# A minibinder for an NTF2-family protein: the interface, mutant by mutant

The target is a nuclear transport factor 2 family protein from Actinomycetota.

Target sequence: MPTPLETVRTYYALIDAGDLDGAFDLFDENATVRFGDKDPIVGREAITEHVKNMVLPVAKEIEHRVVSGYEVETGDTTTVICEAVVTYTMLHSGNVHPHNAVTISEVNADGHIVRQRNVGNLGPVISDHKAHAPN

Starting minibinder: MRFFIERYRDRSVRRLFRKAASIFEVYPELEGPVLEELMEIGGDLEALRERYERFRRIYRTEPLPPRERLFFAAFFALYDAFRLLRRERR

In silico complex, binder last:
Amino acid sequence: MPTPLETVRTYYALIDAGDLDGAFDLFDENATVRFGDKDPIVGREAITEHVKNMVLPVAKEIEHRVVSGYEVETGDTTTVICEAVVTYTMLHSGNVHPHNAVTISEVNADGHIVRQRNVGNLGPVISDHKAHAPN
Amino acid sequence: MRFFIERYRDRSVRRLFRKAASIFEVYPELEGPVLEELMEIGGDLEALRERYERFRRIYRTEPLPPRERLFFAAFFALYDAFRLLRRERR
């Protein structure tokens, strides 16, 4: 069975491969995700749909390059803190926007992500999309 | 030098190689089998294309564990990278 850190890296690799359904199959059915200070998105199905709507019309490619990763035992789960340089290649402009991001993922004993928080500045990605998308 | 193949094509090829490399960093044991599938056909490009198309169908239609999905993703990335390199060397 992969380590919790390997699970998070597998999640990144599936995102980068464009396999969003495969990536979120690593999440527990009742998992939650927070982006910054926003309210949690609850449930694997809702999380998958949310990320598809935010990624597919915006990015041609995404790449996660892991800088560091740490596992911390947190009761019945292991918390993975992972820093990565995340690079968006924009669908409409072709411009490339790297940024530093941190994800904090709680992984249960079954190897599923039950809770994740994402911290990163997508300002340049959002601005580029608004400036170049057709409507 | 040759690691500076045409700058536009080099960027696309480098991204594809990096995608495969990132997968192999997580699952190093996949590298050998993926490369074997790319080279087992002995340079027969039509047979390699047929294998690629079969692998694409499996990837789209079968319930696959994450490790097997990444096996196919690495194969696709390297296949595309090699196809781009062949076009540049004409």

Nothing here was tested at the bench: the structures and every effect on binding are a model's predictions.

## Helix 1 and helix 4 at the target's Glu61 and Leu14

The first mutant was Lys19→Arg/Leu70→Phe. Grafting Lys19→Arg/Leu70→Phe onto the parent was predicted to loosen its grip on the target by a wide margin. In the parent, binder Lys19 on helix 1 formed a salt bridge with target Glu61, while binder Leu70 on helix 4 sat against target Ala13 and Leu14. The model could not place the mutant reliably, so its new contacts are unknown. Phe is bulkier than Leu and may have fitted poorly there, but the pair was never split. The parent stayed as it was.

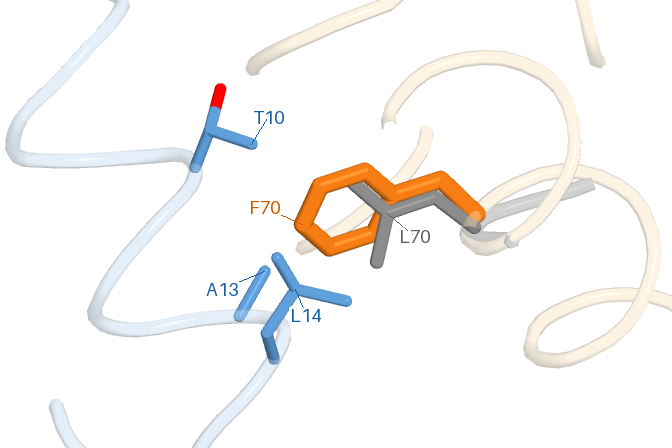
Close-up of Leu70→Phe laid onto the earlier design's pose, with the old side chain in gray, the new one in orange and target Thr10, Ala13 and Leu14 in blue. The close-ups each come from a single predicted structure, whose polar contacts are dashed; the description keeps to bonds found in a majority of the models.

Next came four replacements on helix 1: Leu16→Lys/Phe17→Leu/Ser22→Arg/Val26→Ile. The variant behaved as an improved binder in the model's prediction. Positions 16, 17 and 22 had no steady target contact beforehand. Lys16 now formed a salt bridge with target Glu61, and Arg22 formed one with target Glu63. Ile26 kept Val26's contact with target Arg9, and Leu17 still touched nothing on the target. The likely reason is added positive charge facing acidic residues, though the four were only tried together. All four went into the parent.

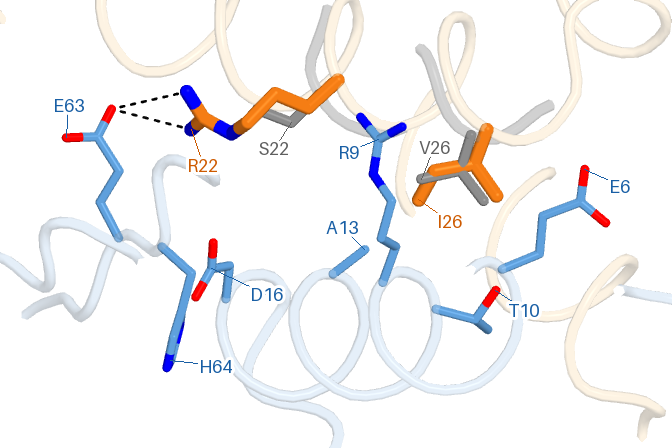
Close-up of Val26→Ile and Ser22→Arg, with target Arg9, Thr10, Glu63 and His64 among the residues drawn.

The third mutant was Lys19→Ala/Ile26→Leu. Introducing this pair was predicted to lower binding to the target. Lys19 had held target Glu61 by a salt bridge and hydrogen-bonded to the backbone of target Asp16; Ala19 did neither. Leu26 still packed against target Arg9 and added Thr10. Elsewhere, binder Glu25 lost its salt bridge with target Arg9. Losing the positive charge at position 19 probably hurt, although Ile26→Leu may have contributed. Neither replacement was kept.

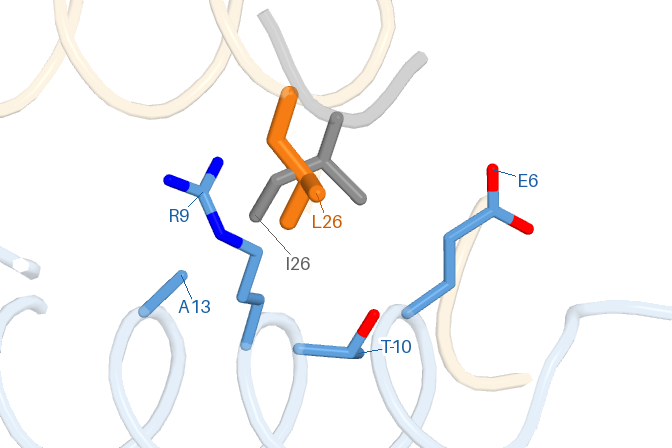
Close-up of Ile26→Leu, with target Glu6, Arg9, Thr10 and Ala13 drawn.

Glu25→Asp/Ala73→Tyr — predicted call: worse. Asp25, on helix 1, kept the salt bridge with target Arg9. On helix 4, Ala73 had only grazed target Ala17, whereas Tyr73 lay against both Ala17 and Asp19. That looks like a gain, yet Lys19's hydrogen bond to the backbone of target Asp16 disappeared. Its loss may have outweighed the new Tyr contacts, but the contacts don't settle it. The parent was unchanged.

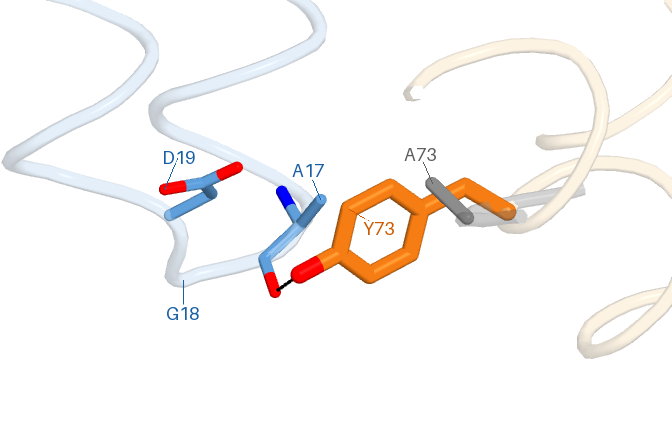
Close-up of Ala73→Tyr, with target Ala17, Gly18 and Asp19 drawn.

The next pair was Arg15→Glu/Ile26→Val, both on helix 1. Basically, it pushed predicted binding sharply downward. Arg15 had paired with target Glu61; Glu15 put a second negative charge beside it. Val26, smaller than Ile, made only slight contact with target Arg9, Thr10 and Ala13. Repulsion between the two Glu residues is the likeliest problem, but the Val replacement could have added to it. Arg15 and Ile26 remained in the parent.

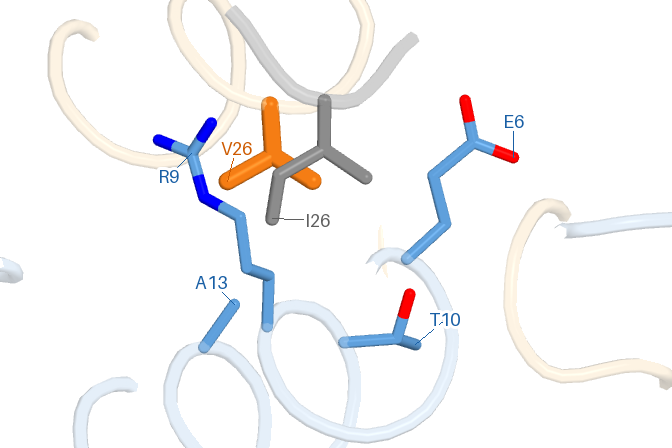
Close-up of Ile26→Val, with target Glu6, Arg9, Thr10 and Ala13 drawn.

## Binder residues turned away from the target

Two helix 4 positions changed in Phe72→Tyr/Glu88→Leu. Grafting the pair onto the parent was predicted to improve its grip on the target. Neither position had a steady target contact before or after, so the interface doesn't explain the gain. Tyr72 adds a polar hydroxyl to an aromatic ring, and Leu88 swaps a negative charge for a greasy side chain; any benefit would have to be indirect. Both were carried forward.

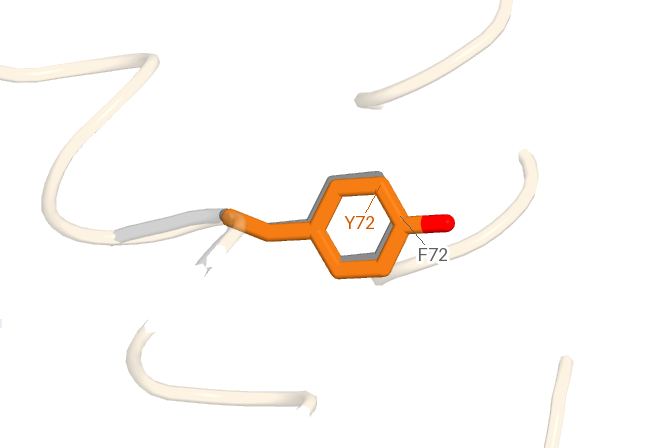
Close-up of Phe72→Tyr, where no target residue is close enough to be drawn.

The following mutant was Arg11→Pro/Ala77→Leu, on helix 1 and helix 4. The variant behaved as an improved binder, again by prediction. Neither new side chain touched the target. Contacts moved elsewhere: Lys19 gained a hydrogen bond to the backbone of target Ile62 and packed against target Glu63, while binder Tyr27 lost its hydrogen bond to target Thr10. The fuller use of Lys19 may have helped, but how these distant replacements would cause it isn't clear. Pro11 and Leu77 joined the parent.

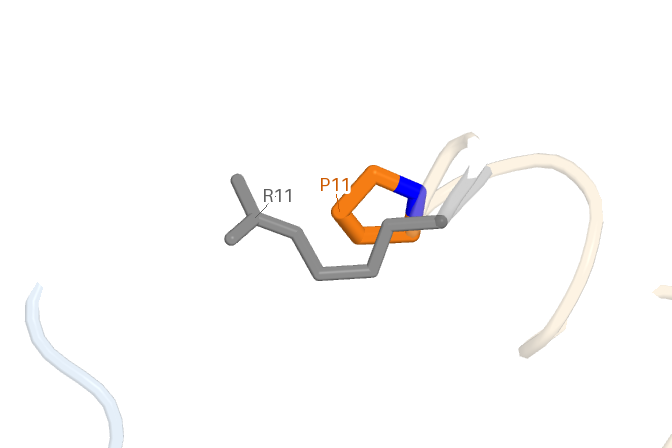
Close-up of Arg11→Pro, where no target residue is close enough to be drawn.

## Around the target's Arg9, Leu26 and Asp19

Now Ile26→Leu returned in a new pair, Ile26→Leu/Pro66→Ser. Introducing it was predicted to leave binding to the target about the same. Leu26 reached target Glu6, Arg9 and Thr10, where Ile26 had packed on Arg9 alone. On helix 4, Pro66 had rested against the target's own Leu26; the small, polar Ser66 made only faint contacts in that area. Tyr27 regained its hydrogen bond to target Thr10, but Leu70 lost its packing there. Those gains and losses may have cancelled. The parent stood.

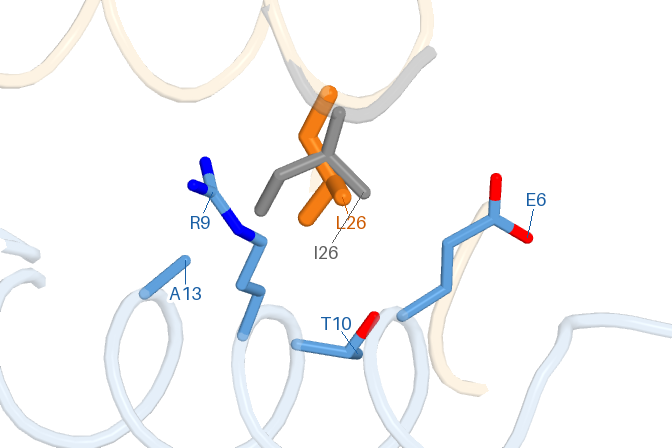
Close-up of Ile26→Leu, with target Glu6, Arg9, Thr10 and Ala13 drawn.

Arg15→Phe/Glu25→Asp/Ile26→Val/Tyr59→Phe — predicted call: much worse. The binder shifted on the target. Phe15 packed against target Glu61 and Glu63 but lost Arg15's salt bridge with Glu61. Asp25 only skimmed target Arg9, where Glu25 had made a salt bridge, and Val26 still packed there. On helix 3, Phe59 stayed against target Asp19 but lost Tyr59's hydrogen bond, as expected without the hydroxyl. With four replacements and a moved pose, no single one can be blamed. None was kept.

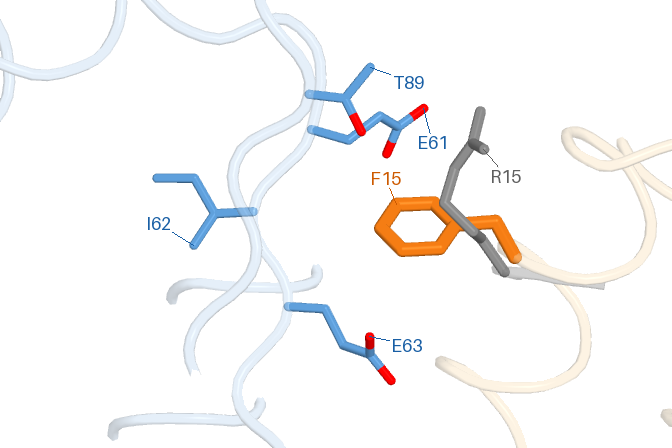
Close-up of Arg15→Phe, with target Glu61, Ile62, Glu63 and Thr89 drawn.

The next mutant was Arg18→Lys/Leu70→Lys. Basically, the pair pushed predicted binding steeply downward. Arg18, on helix 1, had formed a salt bridge with target Glu63, and Leu70 had packed against target Thr10 and Leu14. No trustworthy pose came back for the mutant. Lys18 keeps the positive charge, so the likelier fault is a charged Lys70 facing greasy Leu14, though the two weren't tested apart. Both were dropped.

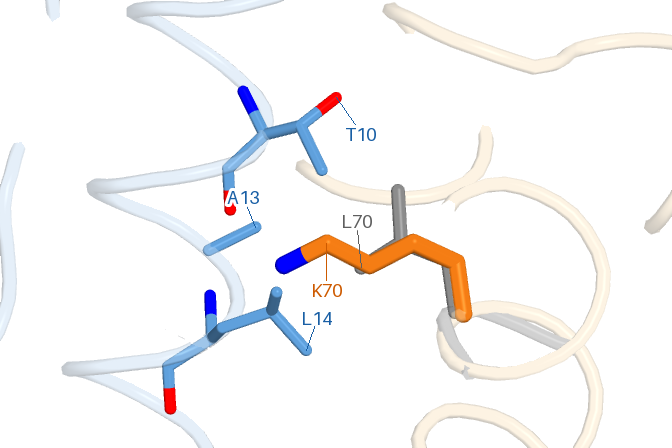
Close-up of Leu70→Lys laid onto the earlier design's pose, with target Thr10, Ala13 and Leu14 drawn.

## The charged face of helix 1

Arg15→Thr/Arg22→Asp changed two helix 1 positions. Grafting the pair onto the parent was predicted to leave its grip on the target essentially unchanged. Thr15 still packed against target Glu61 but lost the salt bridge; it also removed a positive charge from beside target Lys60. Arg22 had paired with target Glu63 while sitting close to the like-charged Arg65. Asp22 instead formed a salt bridge with target Arg9. That new pairing may have made up for those lost. The parent kept both Arg residues.

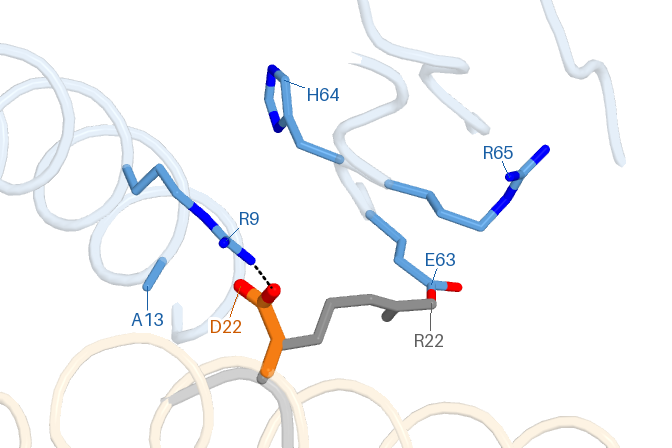
Close-up of Arg22→Asp, with target Arg9, Glu63, His64 and Arg65 among the residues drawn.

Then came Arg18→Phe/Leu70→Phe. The variant behaved as a badly compromised binder in the prediction. Arg18 had paired with target Glu63, and Leu70 had packed on target Thr10 and Leu14; the model gave no dependable view of what replaced those contacts. Phe18 has no charge with which to answer Glu63, which probably hurt. Phe70 was again present, however, so the blame can't be divided. The parent did not change.

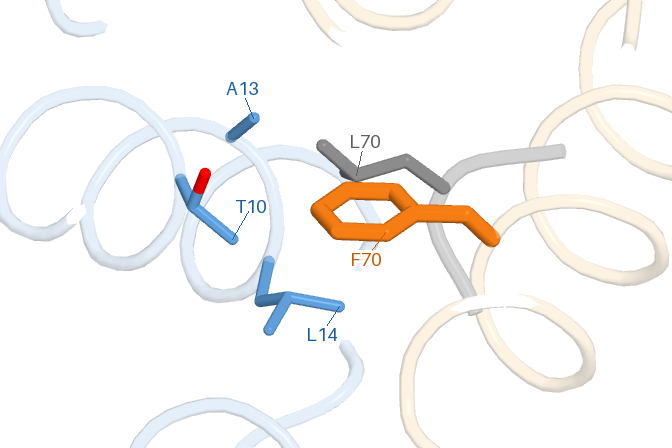
Close-up of Leu70→Phe, with target Thr10, Ala13 and Leu14 drawn.

The next mutant was Arg18→Val/Lys19→Leu/Ile26→Val/Arg69→Leu. Introducing all four was predicted to lower binding to the target drastically. In the parent, Arg18 paired with target Glu63, Lys19 with target Glu61, and Arg69 on helix 4 with target Asp19; Ile26 packed on target Arg9. The mutant's placement was too uncertain to read. Three positive charges facing acids had gone, which is a reasonable explanation, but the individual shares are unknown. All four were rejected.

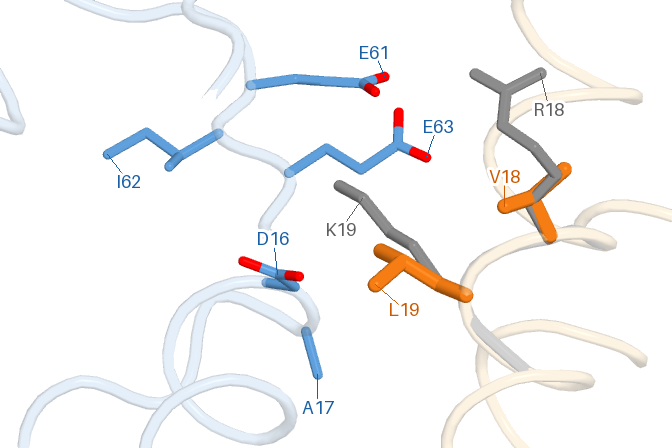
Close-up of Lys19→Leu and Arg18→Val laid onto the earlier design's pose, with target Asp16, Glu61, Ile62 and Glu63 among the residues drawn.

Lys16→Arg/Lys19→Leu — predicted call: far worse. Lys16 was only just within reach of target Glu61 in this parent model, and Arg16 keeps its charge. Lys19 was much busier, with a salt bridge to Glu61 and hydrogen bonds to the backbone of target Asp16 and Ile62. The model again failed to settle on a pose. An uncharged Leu19 is the likelier culprit, though the pair doesn't prove it. Both Lys residues stayed in the parent.

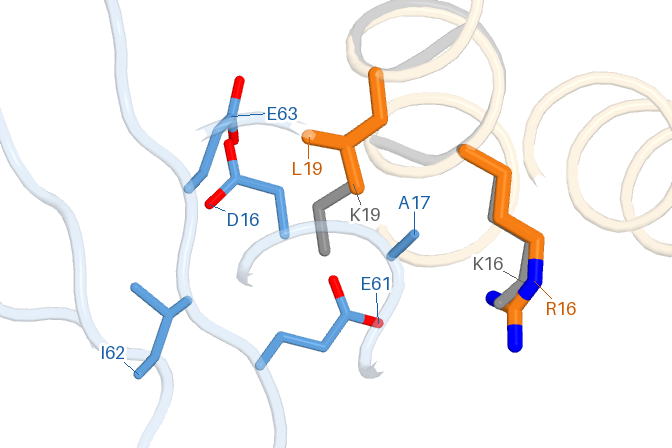
Close-up of Lys19→Leu and Lys16→Arg laid onto the earlier design's pose, with target Asp16, Glu61, Ile62 and Glu63 among the residues drawn.

Two more helix 1 replacements made up Ser12→Ala/Arg15→Asp. Basically, they pushed predicted binding a long way downward. Ser12 had made only marginal contact with target Glu61, and Ala12 made none. Arg15 had packed on Glu61 and paired with it; Asp15 held no steady contact at all. A negative charge near Glu61 is the likely fault, as with the earlier Glu15, although Ser12→Ala came along with it. The parent was retained.

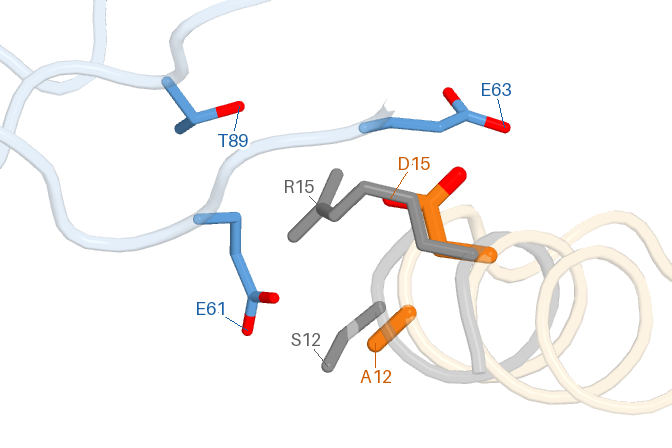
Close-up of Arg15→Asp and Ser12→Ala, with target Glu61, Glu63 and Thr89 drawn.

Position 15 was then tried with its charge kept, in Arg15→Lys/Arg22→Glu. Grafting the pair onto the parent was predicted to loosen its grip on the target. Lys15 preserved the salt bridge with target Glu61 and added a hydrogen bond to target Thr89. Glu22 gave up target Glu63 and paired with target Arg9. Both positions therefore kept a charge partner, and the contacts don't explain the drop. Neither replacement entered the parent.

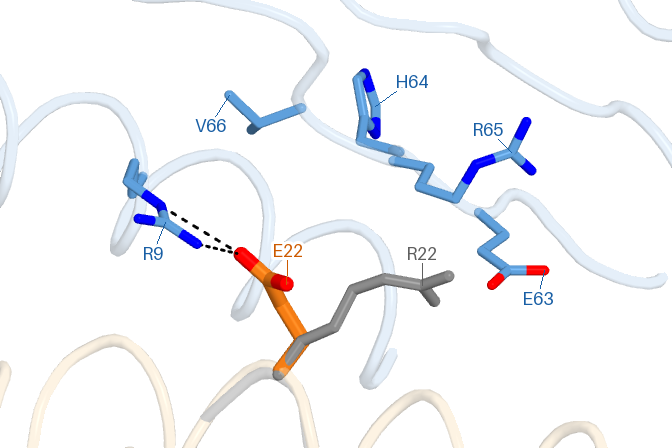
Close-up of Arg22→Glu, with target Arg9, Glu63, His64 and Arg65 among the residues drawn.

## Helix 2, and single replacements on helix 1

Met39→Arg was made alone, on helix 2. The variant behaved as an improved binder in the prediction. Neither Met39 nor Arg39 had a steady contact with the target, so nothing at the interface accounts for the gain. The replacement puts a positive charge where a greasy side chain had been; any effect on binding would be indirect. Arg39 was carried forward.

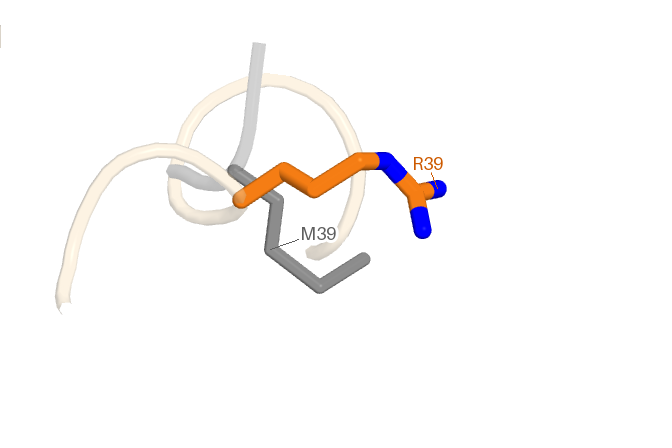
Close-up of Met39→Arg, where no target residue is close enough to be drawn.

Lys16→Ala was also tested alone. Introducing it was predicted to leave binding to the target roughly intact. Lys16 had formed a salt bridge with target Glu61, and Ala16 could not. Tyr27, in the loop after helix 1, regained its hydrogen bond to target Thr10 and packed against it. Arg15 and Lys19 also engage Glu61, so Lys16's charge was probably redundant. Lys16 stayed in the parent.

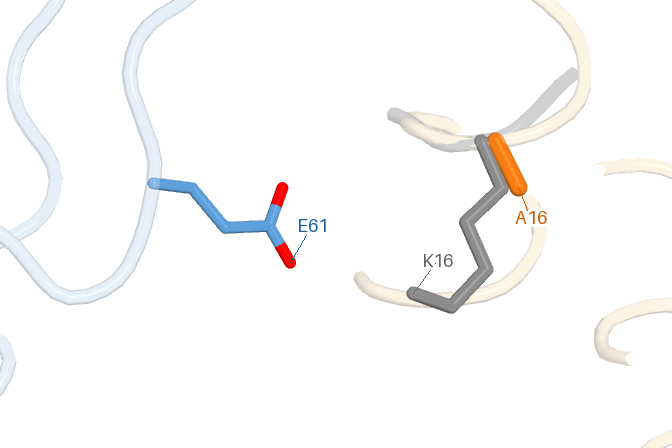
Close-up of Lys16→Ala, with target Glu61 drawn.

Arg22→Gln, another single replacement — predicted call: no real difference. Arg22 had paired with target Glu63, with the like-charged Arg65 close by. Gln22 lost the charge but made a hydrogen bond to the backbone of target His64. One polar contact may simply have stood in for another. The parent kept Arg22.

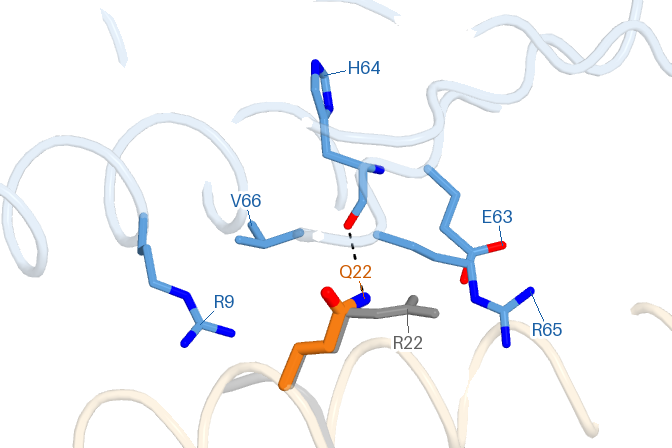
Close-up of Arg22→Gln, with target Arg9, Glu63, His64 and Arg65 among the residues drawn.

The best design overall was therefore the parent that gained Arg39, predicted to bind far better than the starting minibinder. It carries Arg11→Pro, Leu16→Lys, Phe17→Leu, Ser22→Arg, Val26→Ile, Met39→Arg, Phe72→Tyr, Ala77→Leu and Glu88→Leu.

Final design: MRFFIERYRDPSVRRKLRKAARIFEIYPELEGPVLEELREIGGDLEALRERYERFRRIYRTEPLPPRERLFYAAFFLLYDAFRLLRRLRR

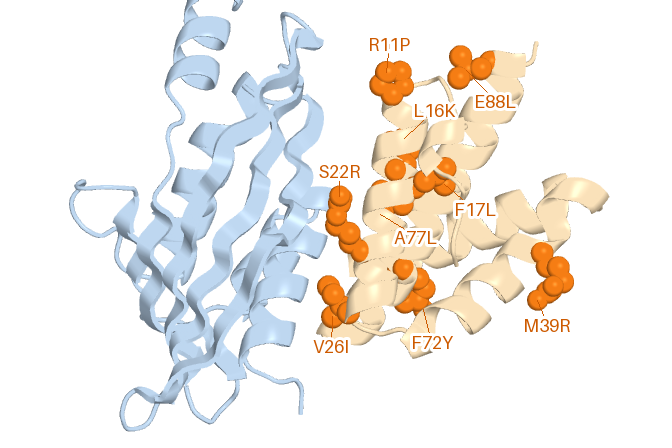
The whole final complex, with the target in pale blue, the binder in pale orange and the side chains that differ from the start as orange spheres.

## What this target wants from a binder

The predictions favor a positively charged helix 1 against the target's Glu61 and Glu63. Lys19 looks central: Arg, Ala and Leu there all came with losses, though always beside other replacements. Arg18 is similar, since Lys, Phe and Val all appeared in much weaker mutants, again never alone.

At position 15, avoid acids near Glu61. Arg is the safe choice; Thr was tolerated alongside Asp22, while Lys came in a weaker pair. Positions 16 and 22 are more forgiving: Ala16 and Gln22, each tested alone, changed little.

For target Arg9, keep Glu25 and a mid-sized greasy residue at 26. Ile is favored, Leu had mixed results, and Val was part of the weaker starting design and of several poor mutants. On helix 4, Leu70 suits the patch by Thr10 and Leu14; Phe and Lys there accompanied large losses. Tyr59 and Arg69 both engage target Asp19 and are worth keeping, though neither was tested alone. Pro66 seems negotiable, as Ser66 came in a pair that held level.

Finally, don't ignore residues that never touch the target. Arg39 alone was predicted to help, and so were two pairs outside the interface, for reasons the contacts don't show.